Mutating a nanobody against a Sphingomonas PqqD family protein

The nanobody covered a surface where strands of the target, a PqqD family protein from an unclassified Sphingomonas, ran beside a helix. The strands offered exposed backbone and aromatic side chains, while the helix presented a hydrophobic patch bordered by both acidic and basic residues. Every statement about binding here is a prediction drawn from modeled structures, and nothing was measured.

Target sequence: MTQTIAAETLLSASPDAIMSDVDGEIMLICVTSGRYYGLDAVGSEIWRRLQEPIRFADLAQALKSHFRGDGSIIEREASDFVSKLADRGLVTSA

Starting nanobody: QVQLQESGGGLVMTGGSLRLSCAVSGRTSTVKTMAWFRQAPGKEREFVSGMNLRDGSTYSADSVKDRFTISRDKTKNTVYLQMNSLKPEDTAVYYCAASKLYGYNYADDASEYDYWGQGTQVTVSS

Folding the sequences together gives this model.
Amino acid sequence: MTQTIAAETLLSASPDAIMSDVDGEIMLICVTSGRYYGLDAVGSEIWRRLQEPIRFADLAQALKSHFRGDGSIIEREASDFVSKLADRGLVTSA
Amino acid sequence: QVQLQESGGGLVMTGGSLRLSCAVSGRTSTVKTMAWFRQAPGKEREFVSGMNLRDGSTYSADSVKDRFTISRDKTKNTVYLQMNSLKPEDTAVYYCAASKLYGYNYADDASEYDYWGQGTQVTVSS
């Protein structure tokens, strides 16, 4: 199920997520679960922008400026991706 | 948005074979890991077999690893489950599942999968 993140929601990488950058693609380790995840180039770009707190609206706008394509699709996919990271404890709302 | 559609289920005798297909549509490039799960009536959904789509590596539950093989056809965006030497205990609804992340040490955890198909019934009679 895809959830929509409200524009004003403040997002950041969880302190429980440890990052490693392998040739521009990010690997994440969640220290509480011991699980590790690989991100593709798009997911890695989103993750880099979450290292400091950022409102979802500002994240979405930055991604629309960074990637070519339909802005509404970019925003929807970003919301879905961030929600999946949050479900796994990798992103927090603060 | 990713849609998964299973096919290939049906009735088969003990010792028989079936091949299940999972067609992936929508934003298929966002799919990084795929797996098959199954659920028998009154039981919890259990992991069957999975594949990391970056390198093609696979993992299967011990109960099926000698009999079931997961594979893919990149040109058709389709993942398969070849089931051989079927037993009555393999009777279940089989589900295809997908994750947007490359997963490495949790393939058997249903909670790590973001998209699910509708399921296809496999019935193995004695």

Residues were numbered sequentially along each chain, without an antibody numbering scheme. The nanobody's CDR3 loop supplied most of the interface, following the target strand from G34 to G38 and reaching the helical face from E77 to R88. In CDR1, R27 and K32 formed salt bridges with target E77 and D40, and in CDR2, R54 formed one with target E25. Each step was compared with its parent, the best design up to that point. Mutations always refer to the nanobody.

The first step, T30I+K100E, increased predicted affinity by a large margin. In CDR3, K100 had formed salt bridges with target E77 and D80, whereas E100 lay against target K84 and paired with its charge. Nanobody Y115 also gained contact and a hydrogen bond with K84, and nanobody Q1 gained a hydrogen bond to target D80. Position 30, in CDR1, had no steady target contact before or after. The new charge pairing was the more visible explanation, although neither mutation was tested alone. This design became the parent.

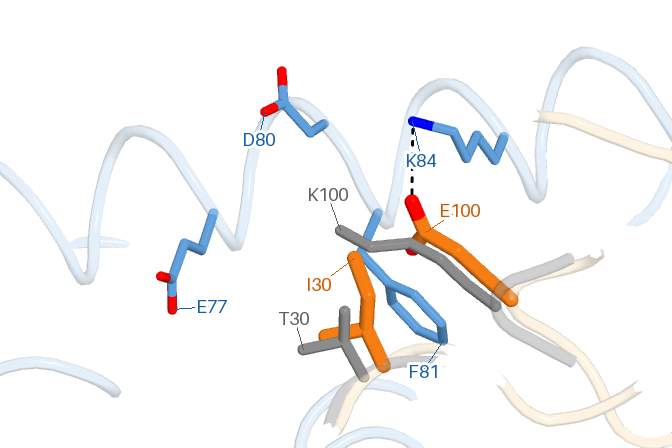
T30I+K100E near target E77, D80, F81 and K84, with old side chains in gray, new ones in orange and target residues in blue. These views use one predicted model apiece and draw its polar contacts as dashes; the text follows the consensus of the predictions, so the two can differ.

With Y106G, predicted affinity increased again. The CDR3 tyrosine had rested against target R35 and Y37, while glycine only grazed R35, and the neighboring nanobody N105 gained contact with that arginine. Lost side-chain contact would not ordinarily help, so the glycine may have allowed the loop to settle differently. The mutation was carried forward.

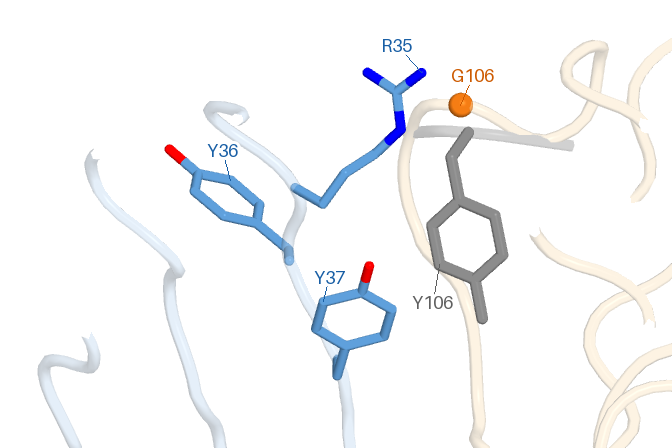
Y106G beside target R35, Y36 and Y37.

Y104V caused a large decrease in predicted affinity. This CDR3 tyrosine had spread across target M27, Y36 and Y37. Valine formed a backbone hydrogen bond with Y36 but touched only that residue, probably being too short to cover the patch. Elsewhere, nanobody Y102 lost contact with target L39, and nanobody R27 came near the like charge of target R76. The parent was retained.

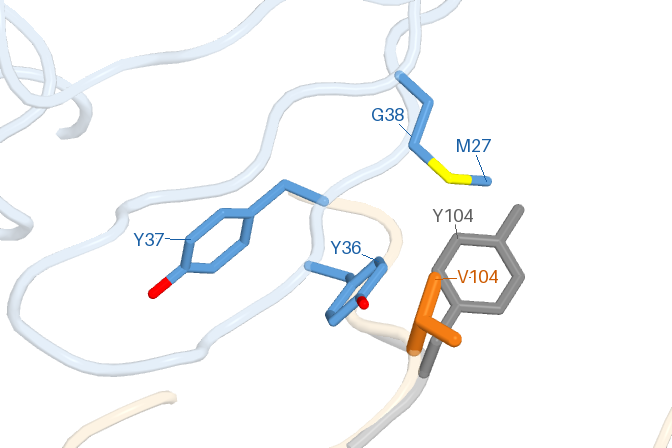
Y104V with target M27, Y36, Y37 and G38.

Predicted affinity also fell steeply with Y104F, which removed just a hydroxyl group. Phenylalanine kept the contacts with target M27, Y36 and Y37, added G38 and made a backbone hydrogen bond with Y36. The only loss was the hydrogen bond from nanobody Q1 to target D80. These contacts did not explain so large a drop, but they showed that size and aromaticity were not enough here. Tyrosine stayed.

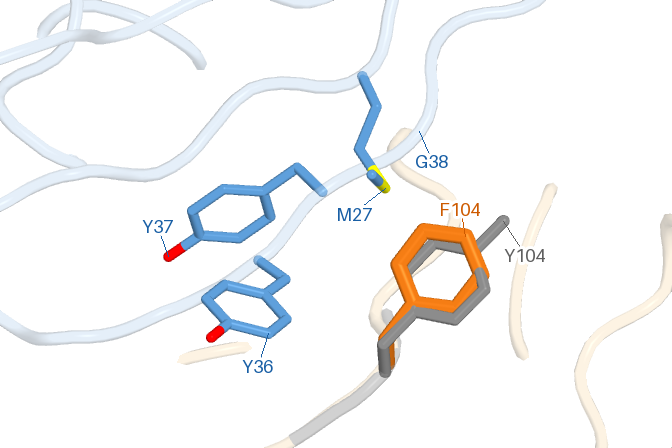
Y104F with target M27, Y36, Y37 and G38.

Next came L101P, and predicted affinity decreased sharply. The CDR3 leucine had nestled among target Y37, F81, L85 and R88, where strand met helix. Proline kept Y37 and R88 but no longer reached the hydrophobic F81 and L85. Nanobody S99 lost its hydrogen bond to R88, and Y102 lost contact with target L39 and D40, although Y104 gained a backbone hydrogen bond. Proline's short ring and restricted backbone probably both underfilled the site and disturbed the loop. The mutation was dropped.

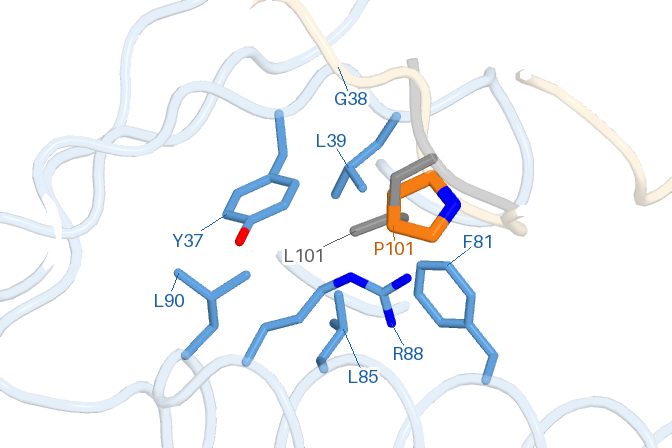
L101P among target Y37, F81, L85, R88 and nearby residues.

A107L raised predicted affinity. Neither alanine nor leucine at this CDR3 position made steady contact with the target, so the interface offered no direct explanation. The larger side chain may have supported the loop's shape from within the nanobody. This design became the new parent.

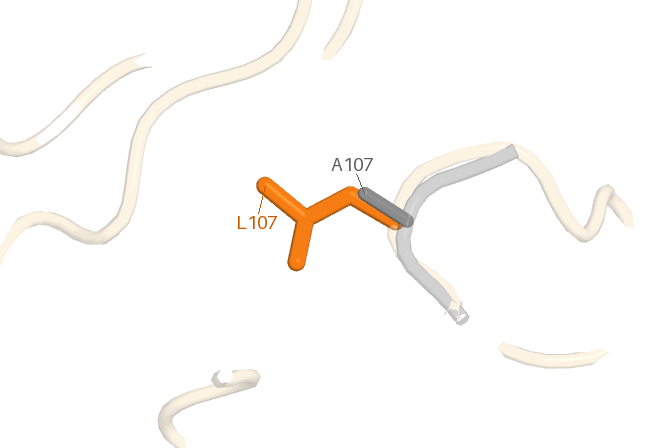
A107L, with no target residue close enough to be drawn.

After S99N, predicted affinity decreased. The CDR3 serine had made a hydrogen bond to target R88, which asparagine scarcely reached. Nanobody E112 also lost its close fit against target R35, and Y115 its contact with target K84, while D109 moved against R35. Asparagine can form hydrogen bonds too, but its larger amide apparently did not suit the geometry available to a small hydroxyl. Serine was kept.

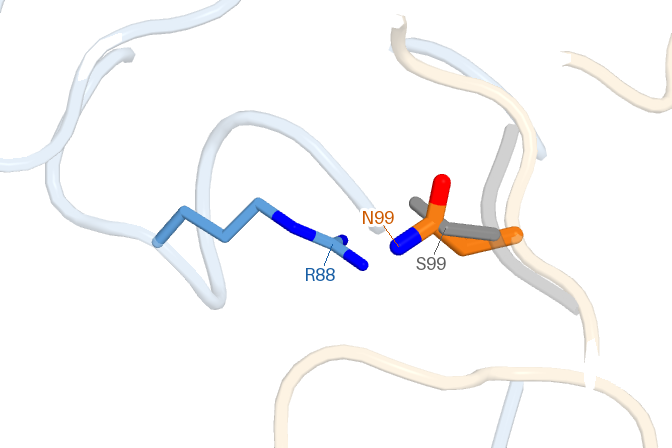
S99N next to target R88.

The pair Y104I+E112D lowered predicted affinity greatly. Isoleucine still touched target M27, Y36 and Y37. At CDR3 position 112, the shorter aspartate preserved the salt bridges to target R35 and R88 and the hydrogen bonds to Y37 and R88, but gave up its close fit against R35, which nanobody D109 gained. With so little changed in the contacts, the earlier losses at position 104 made isoleucine a suspect, though aspartate could have contributed. Neither was adopted.

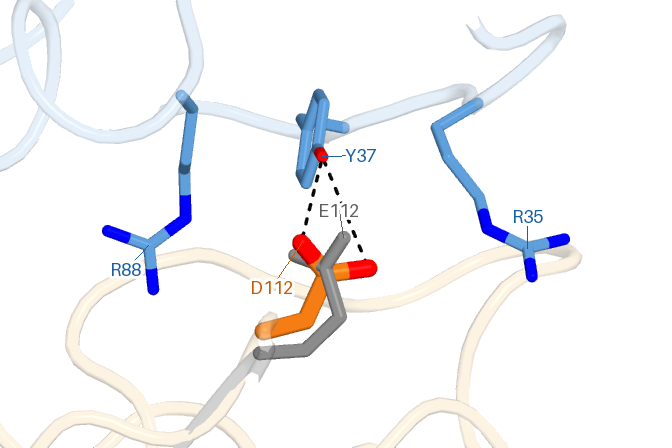
E112D with target R35, Y37 and R88.

Three CDR3 mutations, S99G+Y102T+N105H, together produced a large decrease in predicted affinity. Glycine lost the hydrogen bond to target R88. Threonine kept the backbone hydrogen bond with target G38 but lost the ring's contacts with G38, L39 and D40. Histidine lay against target Y36, without the hydrogen bonds that asparagine had made to the backbone of G34 and Y36 or its contact with R35. Any of these losses could have mattered, and the parent stood.

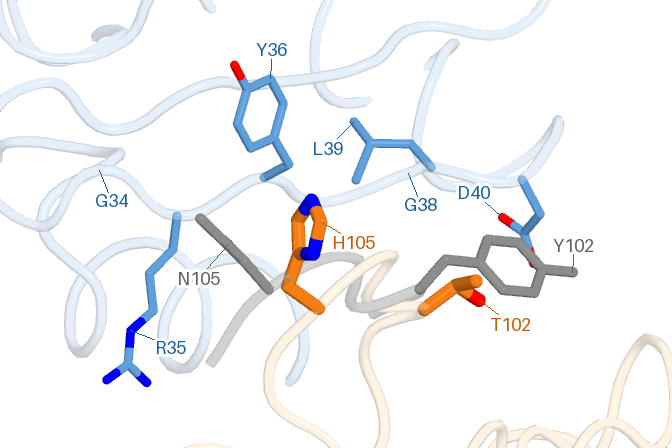
Y102T and N105H along target G34, R35, Y36, G38, L39 and D40.

Predicted affinity went down with Y115L. The tyrosine, at the end of CDR3, had leaned on target K84, whereas leucine made no steady target contact. An aromatic ring offers a broad face to a lysine's long side chain, and leucine probably lacked the reach to replace it. The mutation was not kept.

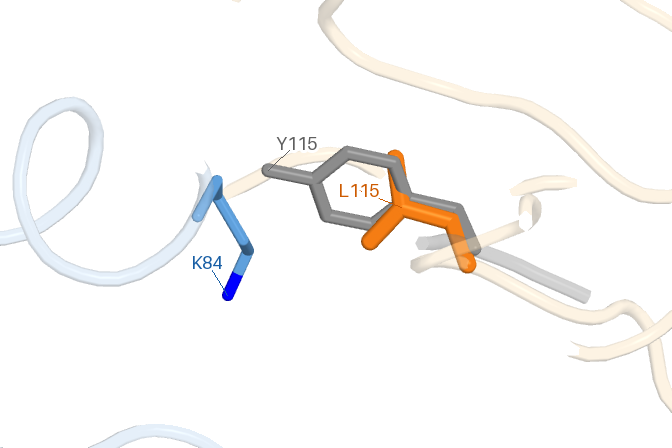
Y115L beside target K84.

A110E left predicted affinity about the same. This CDR3 position had no steady target contact with either residue. Although the target carried basic side chains in the interface, the added negative charge found no partner among them. The parent remained as it was.

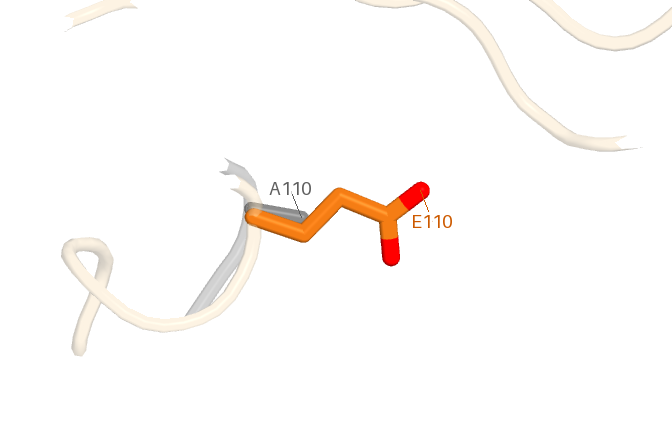
A110E, with no target residue near enough to be shown.

For G103N+G106Y+A110E, predicted affinity increased. Within CDR3, G103 had only brushed target Y36, while N103 sat against target Y37. The restored Y106 lay against target R35, as nanobody E112 lost its own close fit there, and E110 again made no steady contact. Because A110E alone had been neutral, the gain plausibly came from the other two mutations, which could not be separated. Removing Y106 had helped earlier, so its value may have depended on its neighbors. All three were carried forward.

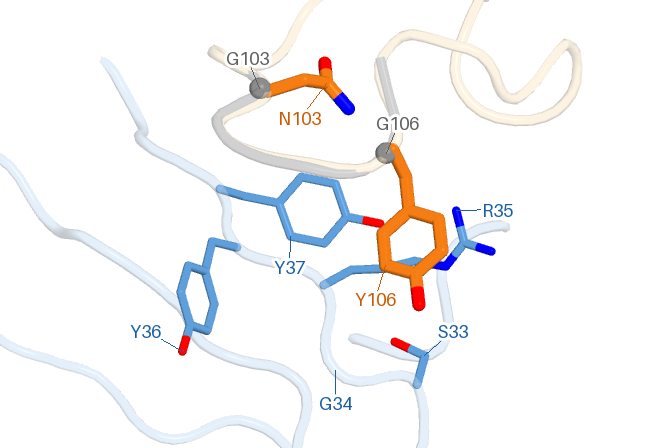
G103N and G106Y beside target S33, G34, R35, Y36 and Y37.

Y102F made no appreciable difference to predicted affinity. Phenylalanine preserved the backbone hydrogen bond with target G38 and the contacts with G38, L39 and D40. The hydroxyl therefore seemed dispensable here, in contrast to the same substitution at position 104. The parent kept its tyrosine.

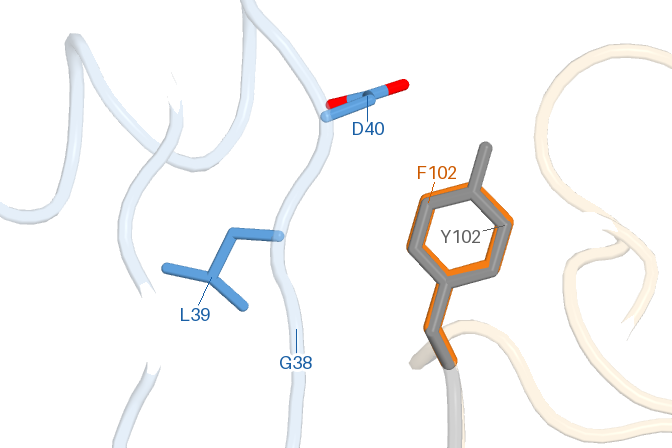
Y102F against target G38, L39 and D40.

Predicted affinity held roughly steady with K32N. The CDR1 lysine had lain against target D40 and formed a salt bridge with it, while asparagine made a hydrogen bond instead. Nanobody Y115 also lost contact with target K84. A neutral polar partner appeared sufficient for D40, but brought no advantage and was not adopted.

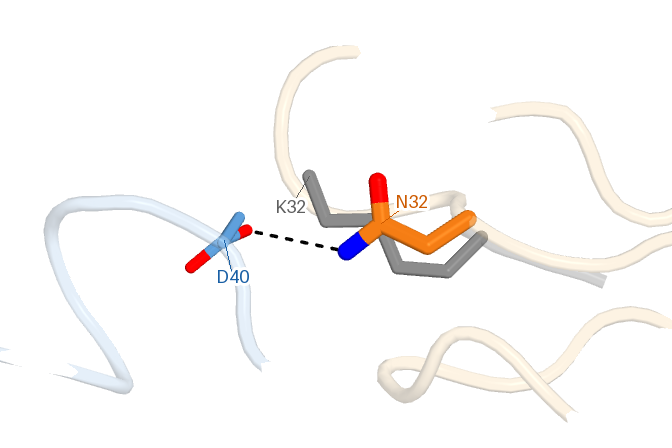
K32N next to target D40.

K32R+R54H decreased predicted affinity substantially. Arginine at position 32 kept the salt bridge to target D40 but no longer fitted closely against it. In CDR2, the shorter and mostly uncharged histidine lost the salt bridge to target E25 and hardly met that residue. Since position 32 had tolerated asparagine, R54H was the likelier cause, although the bulkier R32 could not be excluded. The parent was unchanged.

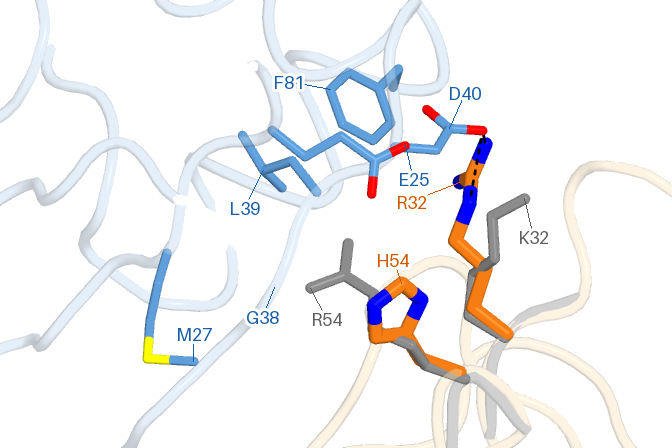
K32R and R54H with target E25, M27, D40 and nearby residues.

Y104I+Y106L+E112Q brought a large decrease in predicted affinity. Isoleucine kept the contacts with target M27, Y36 and Y37 and the backbone hydrogen bond with Y36. Leucine only skimmed target S33, G34 and R35, where tyrosine had rested on R35. Glutamine retained hydrogen bonds to target Y37 and R88 and lay against R35, but without a charge it lost both salt bridges. Nanobody N103 also lost contact with Y37. The missing charge was a plausible cause, but so was yet another replacement of Y104. The set was discarded.

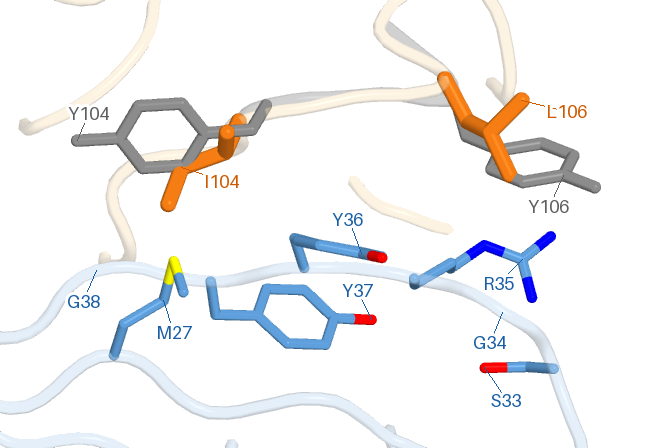
Y104I and Y106L near target M27 and the stretch from S33 to G38.

The best design overall was the one produced by G103N+G106Y+A110E. It differed from the start by T30I+K100E+G103N+A107L+A110E, with position 106 back at tyrosine. Its predicted affinity was much higher than the starting nanobody's, and its interface was modeled with confidence.

Final nanobody: QVQLQESGGGLVMTGGSLRLSCAVSGRTSIVKTMAWFRQAPGKEREFVSGMNLRDGSTYSADSVKDRFTISRDKTKNTVYLQMNSLKPEDTAVYYCAASELYNYNYLDDESEYDYWGQGTQVTVSS

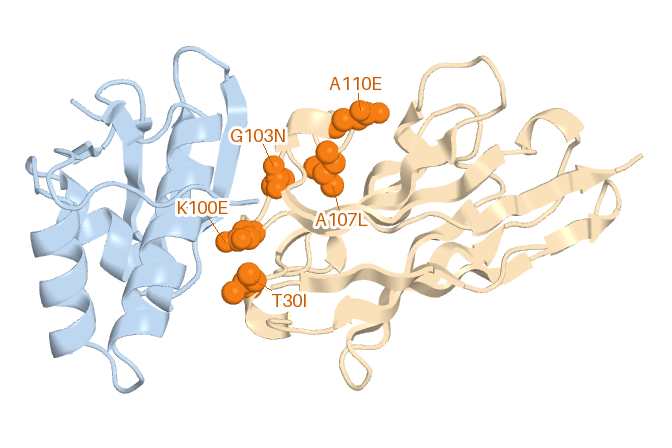
The final complex, with the target in pale blue, the nanobody in pale orange and side chains that differ from the start as orange spheres.

For this target, the predictions favored a CDR3 that followed the exposed strand and filled the hydrophobic site beside it. The best design used leucine at 101 to reach target F81 and L85, an aromatic ring at 102 over G38 to D40, and tyrosine specifically at 104 over M27, Y36 and Y37. Serine at 99 suited target R88, and tyrosine at 115 suited K84. Asparagine at 103 against Y37, asparagine at 105 bonding to the strand's backbone, and leucine at 107 outside the interface also featured, with only the last tested alone.

The predictions also favored acidic side chains facing the target's basic ones, with E100 at K84, E112 between R35 and R88, and the unvaried D109 and D114 alongside, while R54 answered target E25. The evidence for positions 54, 100 and 112 came only from combined mutations. Positions 32 and 110 tolerated some change, and 106 appeared to depend on context. The changes to avoid were replacing Y104, even with phenylalanine, putting proline at 101, asparagine at 99 or leucine at 115, and, less certainly, removing the charge at 54 or 112.